Q: Which surface of the target does this antibody Fv cover?

A: It covers a face made mostly of strands, with neighbouring loops and the edge of a helix, on a BON domain-containing protein from Gammaproteobacteria. Every structure and binding effect described here is computed, not measured.

Q: Here is the target sequence: MSTQQSTREAITDGVITAKVRAALGEDSITASYDIRVETLAGIVELSGFVGTDIVRIEALHVTEHVHGVLRVQDLLDVRSCD

And the starting design: VH: QVQLQESGPGLVKPSETLSLTCTVSGGSISNSNNEWGWIRQPPGKGLEWIGSIYHNGRTYYNPSLKSRVTISVDTSKNQFSLKMNSMTAADTAVYYCARDYSQITRGGGKVYLHYFDYWGQGTLVTVSS VL: QSALTQPPSVSGAPGQRVAISCTGSSANTGVGIRVHWYQQLPRTAPKLLIYGGSNRPSGVPDRFSGSQSGTSASLVITGLQPEDEADYFCQSYDSSTAATVFGTGTKVTVL

Computed backbone of the complex, before any changes:
Amino acid sequence: MSTQQSTREAITDGVITAKVRAALGEDSITASYDIRVETLAGIVELSGFVGTDIVRIEALHVTEHVHGVLRVQDLLDVRSCD
Amino acid sequence: QVQLQESGPGLVKPSETLSLTCTVSGGSISNSNNEWGWIRQPPGKGLEWIGSIYHNGRTYYNPSLKSRVTISVDTSKNQFSLKMNSMTAADTAVYYCARDYSQITRGGGKVYLHYFDYWGQGTLVTVSS
Amino acid sequence: QSALTQPPSVSGAPGQRVAISCTGSSANTGVGIRVHWYQQLPRTAPKLLIYGGSNRPSGVPDRFSGSQSGTSASLVITGLQPEDEADYFCQSYDSSTAATVFGTGTKVTVL
Repeated sequence: MSTQQSTREAITDGVITAKVRAALGEDSITASYDIRVETLAGIVELSGFVGTDIVRIEALHVTEHVHGVLRVQDLLDVRSCD
Repeated sequence: QVQLQESGPGLVKPSETLSLTCTVSGGSISNSNNEWGWIRQPPGKGLEWIGSIYHNGRTYYNPSLKSRVTISVDTSKNQFSLKMNSMTAADTAVYYCARDYSQITRGGGKVYLHYFDYWGQGTLVTVSS
Repeated sequence: QSALTQPPSVSGAPGQRVAISCTGSSANTGVGIRVHWYQQLPRTAPKLLIYGGSNRPSGVPDRFSGSQSGTSASLVITGLQPEDEADYFCQSYDSSTAATVFGTGTKVTVL
């Protein structure tokens, strides 16, 4: 058995999803958009509509800095929408 | 039909930097469902993923190579590139560029699809003094 | 480990059935992670043969089939033909290393 944490500790996809959603909801630029978050094996997919490329870039930035996120897939659509 | 073509020198001296470019035609490098990858294969041996890039510049690297690899993209030229520092004889290989389809599916069971659907013809890079 | 394990070679007579295993771990062939297969004919680039465990791209004959269960995947070639003599690689994503991983490769020989 390992005498210390020698690889990575698993963070469940559910925990990652919750943390990403919280981070997007607390960020002043992304908080007003209904950004969908799906996580599988540390890969986070963002989808939904955002108003500008600035919001898109910020959402990716916020997401990639959440602990446990290994990759971010950008499926955001930049347009005004209901 | 999407096509990929590698270009760059076929001979590199030990300790020097490899620089390769992949030109994409028949489709846009800016497709949101795709990443763009570099894979190598030493003669008579298996395939090794080097790294991949998304069109916004985000990169993902093989951890064993990360310290000496840089992948970049130029969307205006529909190209992406590989630089690999400190080449040795062990780096002699055929280098492929490839399109990576990458998406989490929706529906009953979520799965991650991550596969290379189009490949360049490959370019042999020999490292010798 | 970061590699998917395949037998180094398999062989069969024309018309026969061959199977190629691809054995991984929960990190690279486990829940939600699908295995893909490539055919590499001599002196050519790999070509996508099977994706998502069992799906054939347009143009791939139905004598090629794939399956995945537990931490293992399998490629089956029925009605083996001389042009099937090639190297075959499996591939997946490894969640422990955040890396794309390929199998060790299997040479299929048609007798």

How are the residues named?

A: H: and L: mark the antibody's heavy and light chains, and residues without a prefix belong to the target. Numbering is sequential along each chain.

Q: What happens with H:S30N, H:Y54F, H:D100E and L:V31G?

A: This mutant is predicted to bind better and becomes the working design. Without its hydroxyl, H:F54 in CDR-H2 loses a hydrogen bond to the D74 backbone and only grazes V72 and Q73. L:G31 brushes E9 and L40, while the other edited residues make no lasting contact. The gain may be indirect, since H:H55 now bonds to R56 and H:R106 forms a salt bridge with E38.

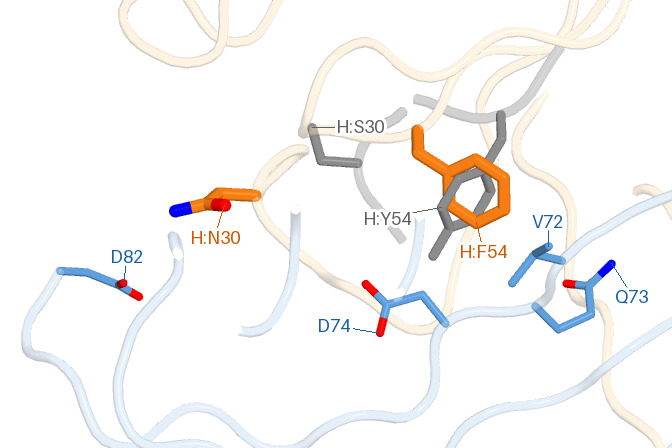
H:Y54F and H:S30N are shown with V72, Q73, D74 and D82, with old side chains gray, new ones orange and target residues blue. In every panel, a dashed line is a polar contact in that particular model; the description keeps to bonds found in a majority of the models.

Q: What about H:N33Y, H:F116I and L:R34A?

A: Predicted binding is far better, and all three edits are carried forward. In CDR-H1, H:N33 hardly reaches L75, whereas the tyrosine packs against it, as suits an aromatic ring beside leucine. The other two positions stay off the target. H:F54 settles against Q73, and hydrogen bonds form from the H:S32 backbone to Q73 and from H:N56 to D74, though H:H55 releases R56. The tyrosine is a plausible contributor, but its effect is not isolated.

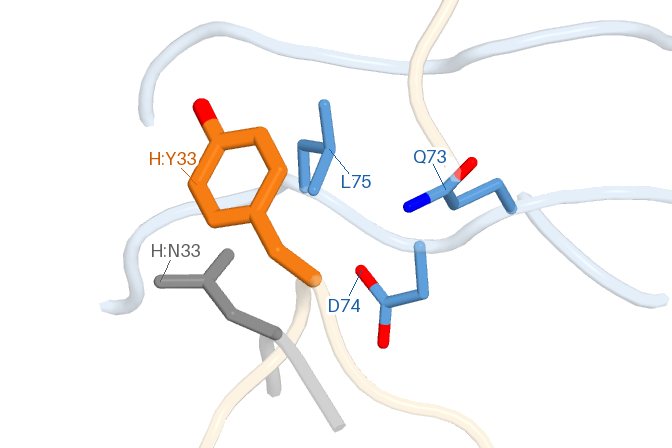
H:N33Y is shown with Q73, D74 and L75.

Q: How do H:R58N and H:S102N fare?

A: They are predicted to be harmful, so the working design stands. H:R58 lies against L60 and pairs with E64 on the helix, while asparagine offers only a hydrogen bond to E64. H:N102 keeps the serine's bonds to Q73, but H:N56 loses D74. Either edit could be responsible.

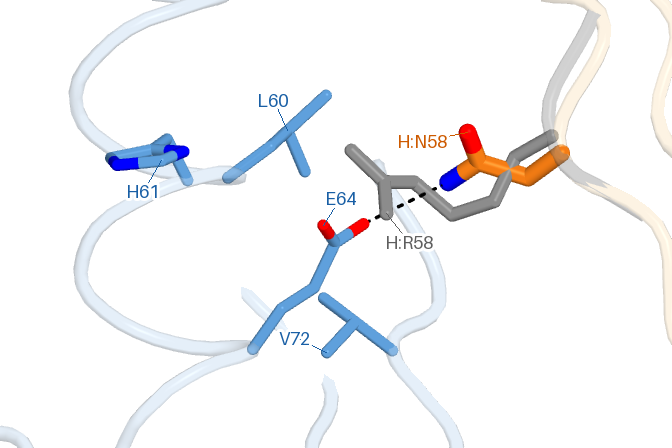
H:R58N is shown with L60, H61, E64 and V72.

Q: And H:S102Y with L:Y93I?

A: The mutant is predicted to bind far worse and is dropped. Beforehand, H:S102 hydrogen-bonds to Q73 and L:Y93 rests on I43 and R71. The mutant cannot be placed reliably on the target, so crowding near Q73 and lost aromatic packing are only guesses.

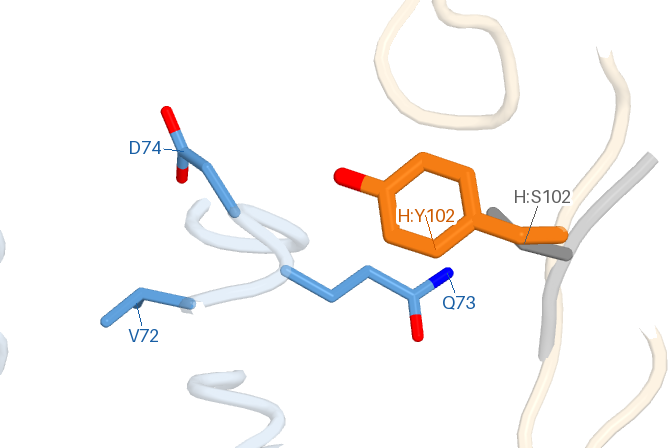
H:S102Y is shown with V72, Q73 and D74.

Q: What do H:R106T and H:V111I do in CDR-H3?

A: They make predicted binding worse and are not kept. H:R106 forms a salt bridge with E38, despite the like charge of R36 nearby, while the short, neutral threonine scarcely reaches E38. Either residue at H:111 only skims L40. The lost charge pair is a likely cost, and the bond from H:S32 to Q73 also goes.

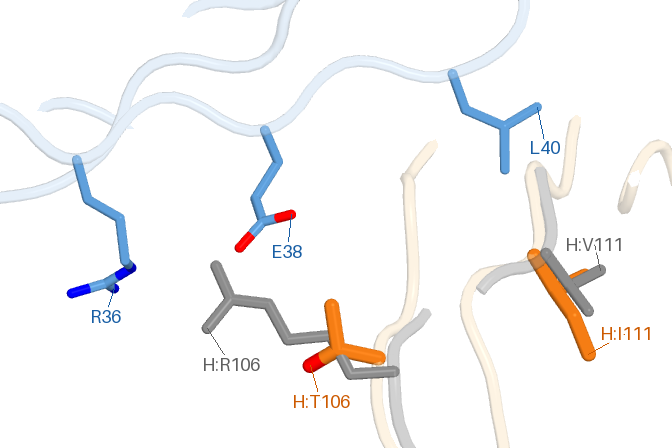
H:R106T and H:V111I are shown with R36, E38 and L40.

Q: How about H:S32N, H:R58T, H:S102G and L:I33L?

A: This set is predicted to be harmful and is left aside. H:N32 adds a bond to the L76 backbone, but H:T58 gives up the helix contacts and H:G102 holds Q73 by its backbone alone. L:L33 shifts from A41 to L40. H:N56 also loses D74 and L:A98 leaves L70, so the scattered losses may outweigh the new bond.

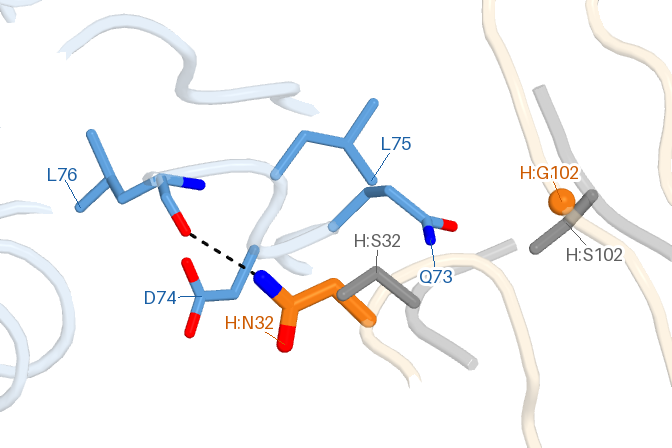
H:S32N and H:S102G are shown with Q73, D74, L75 and L76.

Q: What follows from H:F54P and H:Y60P?

A: Far worse binding is predicted, and the working design stays. H:F54 covers Q73, while H:Y60 lies along R71 and bonds to the V72 backbone. Both prolines merely graze R71. Proline lacks the reach of these aromatic rings and may also distort the backbone of CDR-H2.

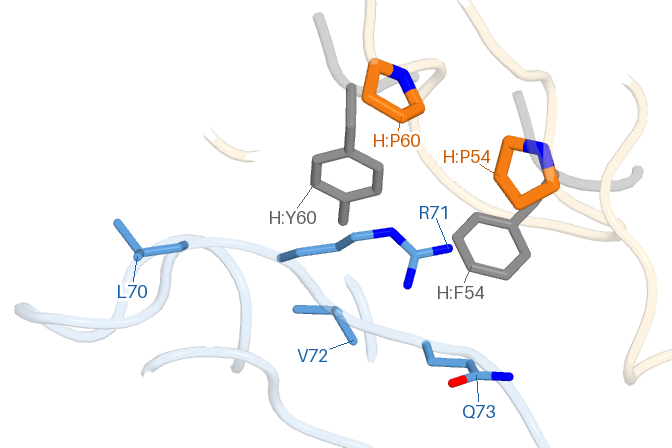
H:Y60P and H:F54P are shown with L70, R71, V72 and Q73.

Q: And H:F54I, H:Y60F, H:S102L and L:S96L?

A: This mutant is predicted to bind worse and is not adopted. H:F60 still lies along R71 but has no hydroxyl for the V72 backbone, and H:I54 leaves Q73. H:L102 trades a side-chain hydrogen bond to Q73 for packing, and L:L96 loses a faint touch on Q4. A looser fit along this strand is a reasonable inference.

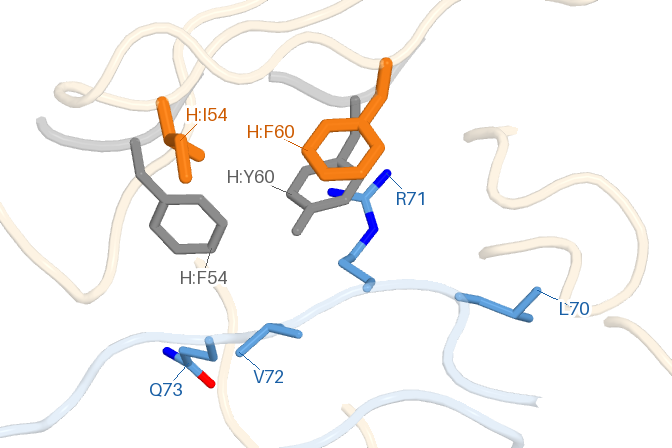
H:Y60F and H:F54I are shown with L70, R71, V72 and Q73.

Q: What comes of H:R58V and L:I33M?

A: The pair is predicted to be harmless, with binding about unchanged, and the working design remains. H:V58 abandons L60 and E64, while L:M33 moves from A41 to I43 and H:K110 gains packing against E38. Either the E64 salt bridge matters little or the new packing compensates. Its loss therefore need not explain the earlier H:R58 mutants.

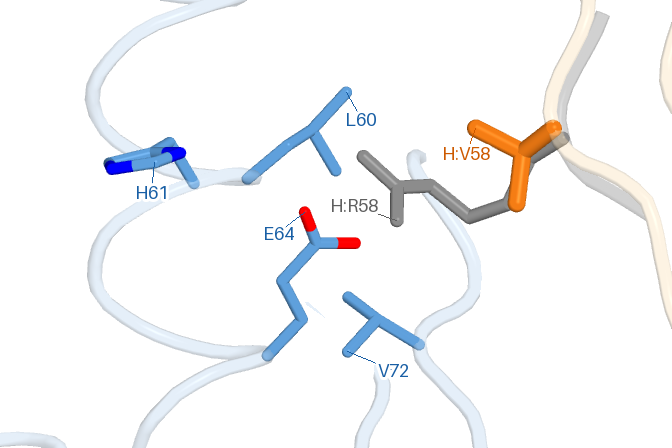
H:R58V is shown with L60, H61, E64 and V72.

Q: What about H:Y112R with L:S95L?

A: They are predicted to be very harmful and are discarded. In the working design, H:Y112 sits against I43 and L:S95 against A41. No dependable model of the new complex emerges. A charge beside nonpolar I43 or extra bulk beside A41 could be the cause.

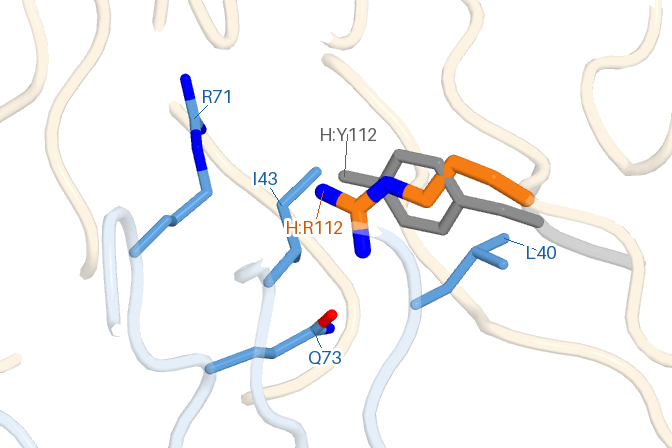
H:Y112R is shown with L40, I43, R71 and Q73.

Q: How does the mutant with H:F54Y, H:N56M, H:Q103Y and H:I104R do?

A: It is predicted to bind far worse, so nothing carries forward. H:I104 nestles among E38, T39, I43 and E45, with its backbone bonded to E45. Arginine gains a salt bridge to E45 and lies against E38 and L40, but gives up T39, I43 and that backbone bond. H:Y54 regains the D74 backbone, H:M56 trades its D74 bond for packing on R56 and I57, and H:Y103 loses light contact with E45 and Q73. Close fit at H:104 may matter more than charge pairing, though the edits cannot be separated.

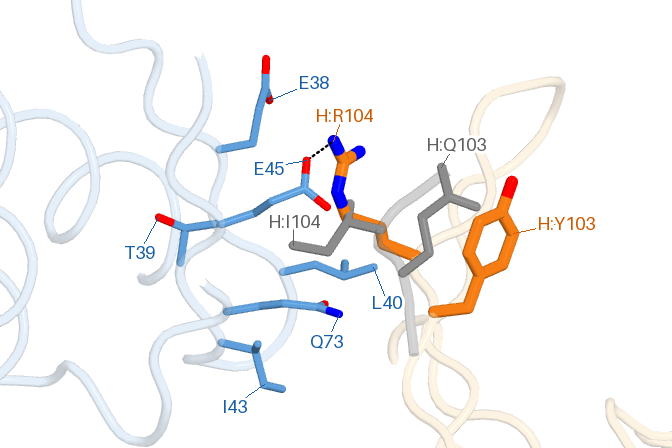
H:I104R and H:Q103Y are shown with E38, T39, L40, I43, E45 and Q73.

Q: And H:Y33I, L:G31L, L:S95R and L:A98Y?

A: Predicted binding is far worse, and the mutant is set aside. L:L31 reaches E9, L:R95 pairs with E9 while touching A41 and L70, and L:Y98 stays on L70. However, H:I33 nearly loses L75, and H:S32, H:F54 and H:N56 let go of Q73 and D74. The light-chain gains apparently cannot replace that heavy-chain grip.

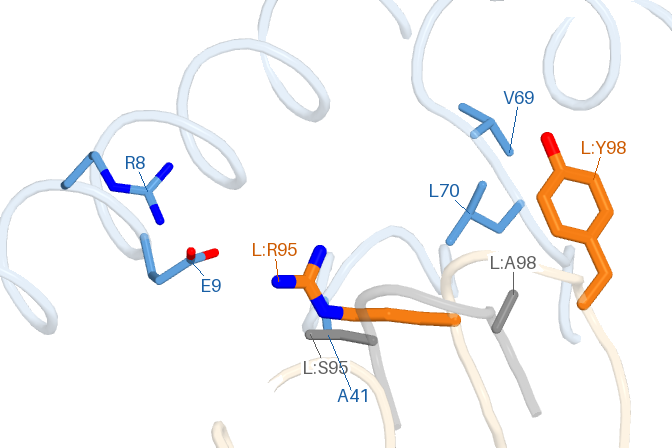
L:S95R and L:A98Y are shown with R8, E9, A41, V69 and L70.

Q: What happens with H:F54Y, H:Y112N and L:S95L?

A: These are predicted to be very harmful and are not kept. The original residues rest on Q73, I43 and A41 respectively, and the mutant's placement is too uncertain to give new contacts. Both mutants that replace H:Y112 also carry L:S95L, so either position could be the sensitive one.

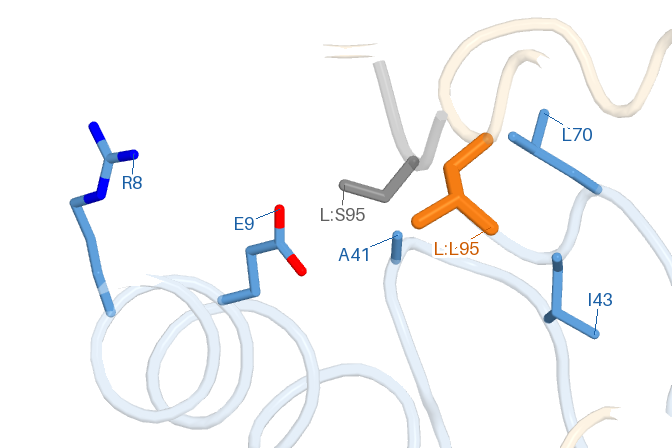
L:S95L is shown with R8, E9, A41, I43 and L70.

Q: How about H:F54D, H:R106F and H:V111N?

A: The mutant is predicted to bind far worse, leaving the working design in place. H:D54 loses Q73 and may be repelled by nearby D74. H:F106 still touches E38 but cannot pair with its charge, and H:N111 skims L40 as valine does. The bonds from H:S32 to Q73 and H:Y60 to V72 also disappear, and new ones from H:H55 and H:N56 seem not to compensate.

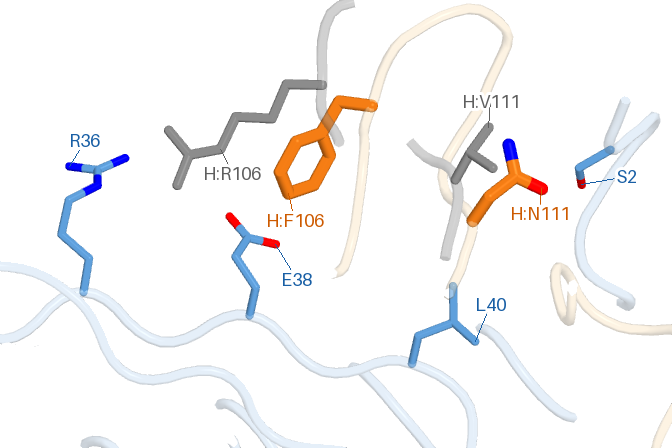
H:R106F and H:V111N are shown with S2, R36, E38 and L40.

Q: What do H:H114N and L:T29V do?

A: They are predicted to be helpful and join the working design. H:H114 only brushes R71, and neither new residue has a lasting target contact. Elsewhere, H:R106 moves away from the like charge of R36, H:R58 leaves L60, and H:S102 loses its side-chain bond to Q73. The contacts do not clearly explain the gain.

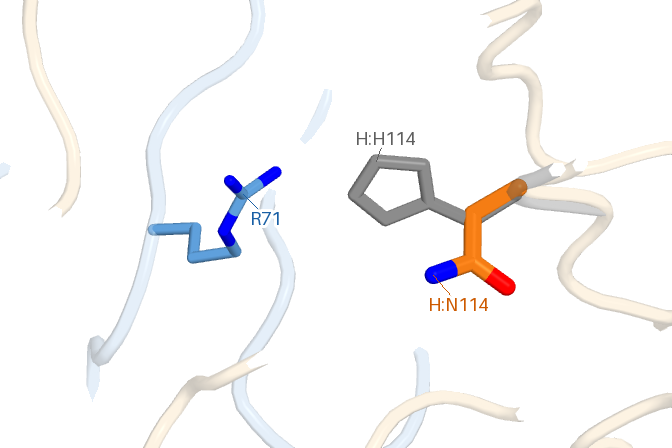
H:H114N is shown with R71.

Q: And H:S32G, H:V111F, L:G31R and L:G32P?

A: Worse binding is predicted, and they are dropped. H:G32 keeps the backbone bond to Q73. At L40, H:F111 remains marginal, L:R31 loses a faint contact and L:P32 packs more closely. The cost may lie elsewhere in CDR-H3, where H:I104 leaves I43, H:R106 loses its E38 salt bridge and H:K110 releases the T39 backbone.

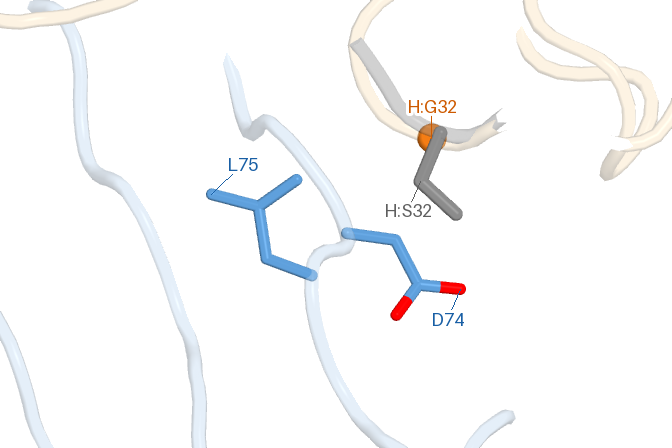
H:S32G is shown with D74 and L75.

Q: Which design is best overall?

A: It is the working design with H:S30N, H:N33Y, H:Y54F, H:D100E, H:H114N, H:F116I, L:T29V, L:V31G and L:R34A. It is predicted to bind far better than the start, with moderate confidence in its modelled interface.

Its sequence is: VH: QVQLQESGPGLVKPSETLSLTCTVSGGSINNSYNEWGWIRQPPGKGLEWIGSIFHNGRTYYNPSLKSRVTISVDTSKNQFSLKMNSMTAADTAVYYCAREYSQITRGGGKVYLNYIDYWGQGTLVTVSS VL: QSALTQPPSVSGAPGQRVAISCTGSSANVGGGIAVHWYQQLPRTAPKLLIYGGSNRPSGVPDRFSGSQSGTSASLVITGLQPEDEADYFCQSYDSSTAATVFGTGTKVTVL

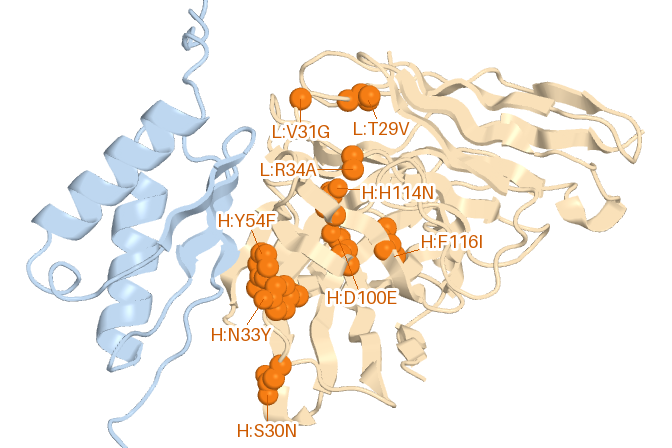
The whole final complex is shown with the target pale blue, the binder pale orange and side chains that differ from the start as orange spheres.

Q: What does this target want from a binder?

A: The predictions favor aromatic packing and hydrogen bonds along R71 to L75: H:Y33 on L75, H:F54 on Q73, and H:Y60 on R71 and the V72 backbone. H:E35 pairs with R71, H:N56 bonds to D74, and the backbones of H:S32 and H:S102 hold Q73.

Along E38 to E45, they favor a branched hydrophobic residue at H:104, positive H:R106 and H:K110 beside E38, aromatic H:Y112 and L:Y93 over I43, and a small L:S95 against A41. The salt bridge from H:R58 to the helix appears more negotiable.

Because the edits come in groups, each preference is an inference. The predictions argue against prolines in place of the CDR-H2 aromatics, arginine at H:104, removing the charge at H:106, and replacing H:S102 or the rings over I43. They favor preserving the fit on both strands over adding contacts at the rim.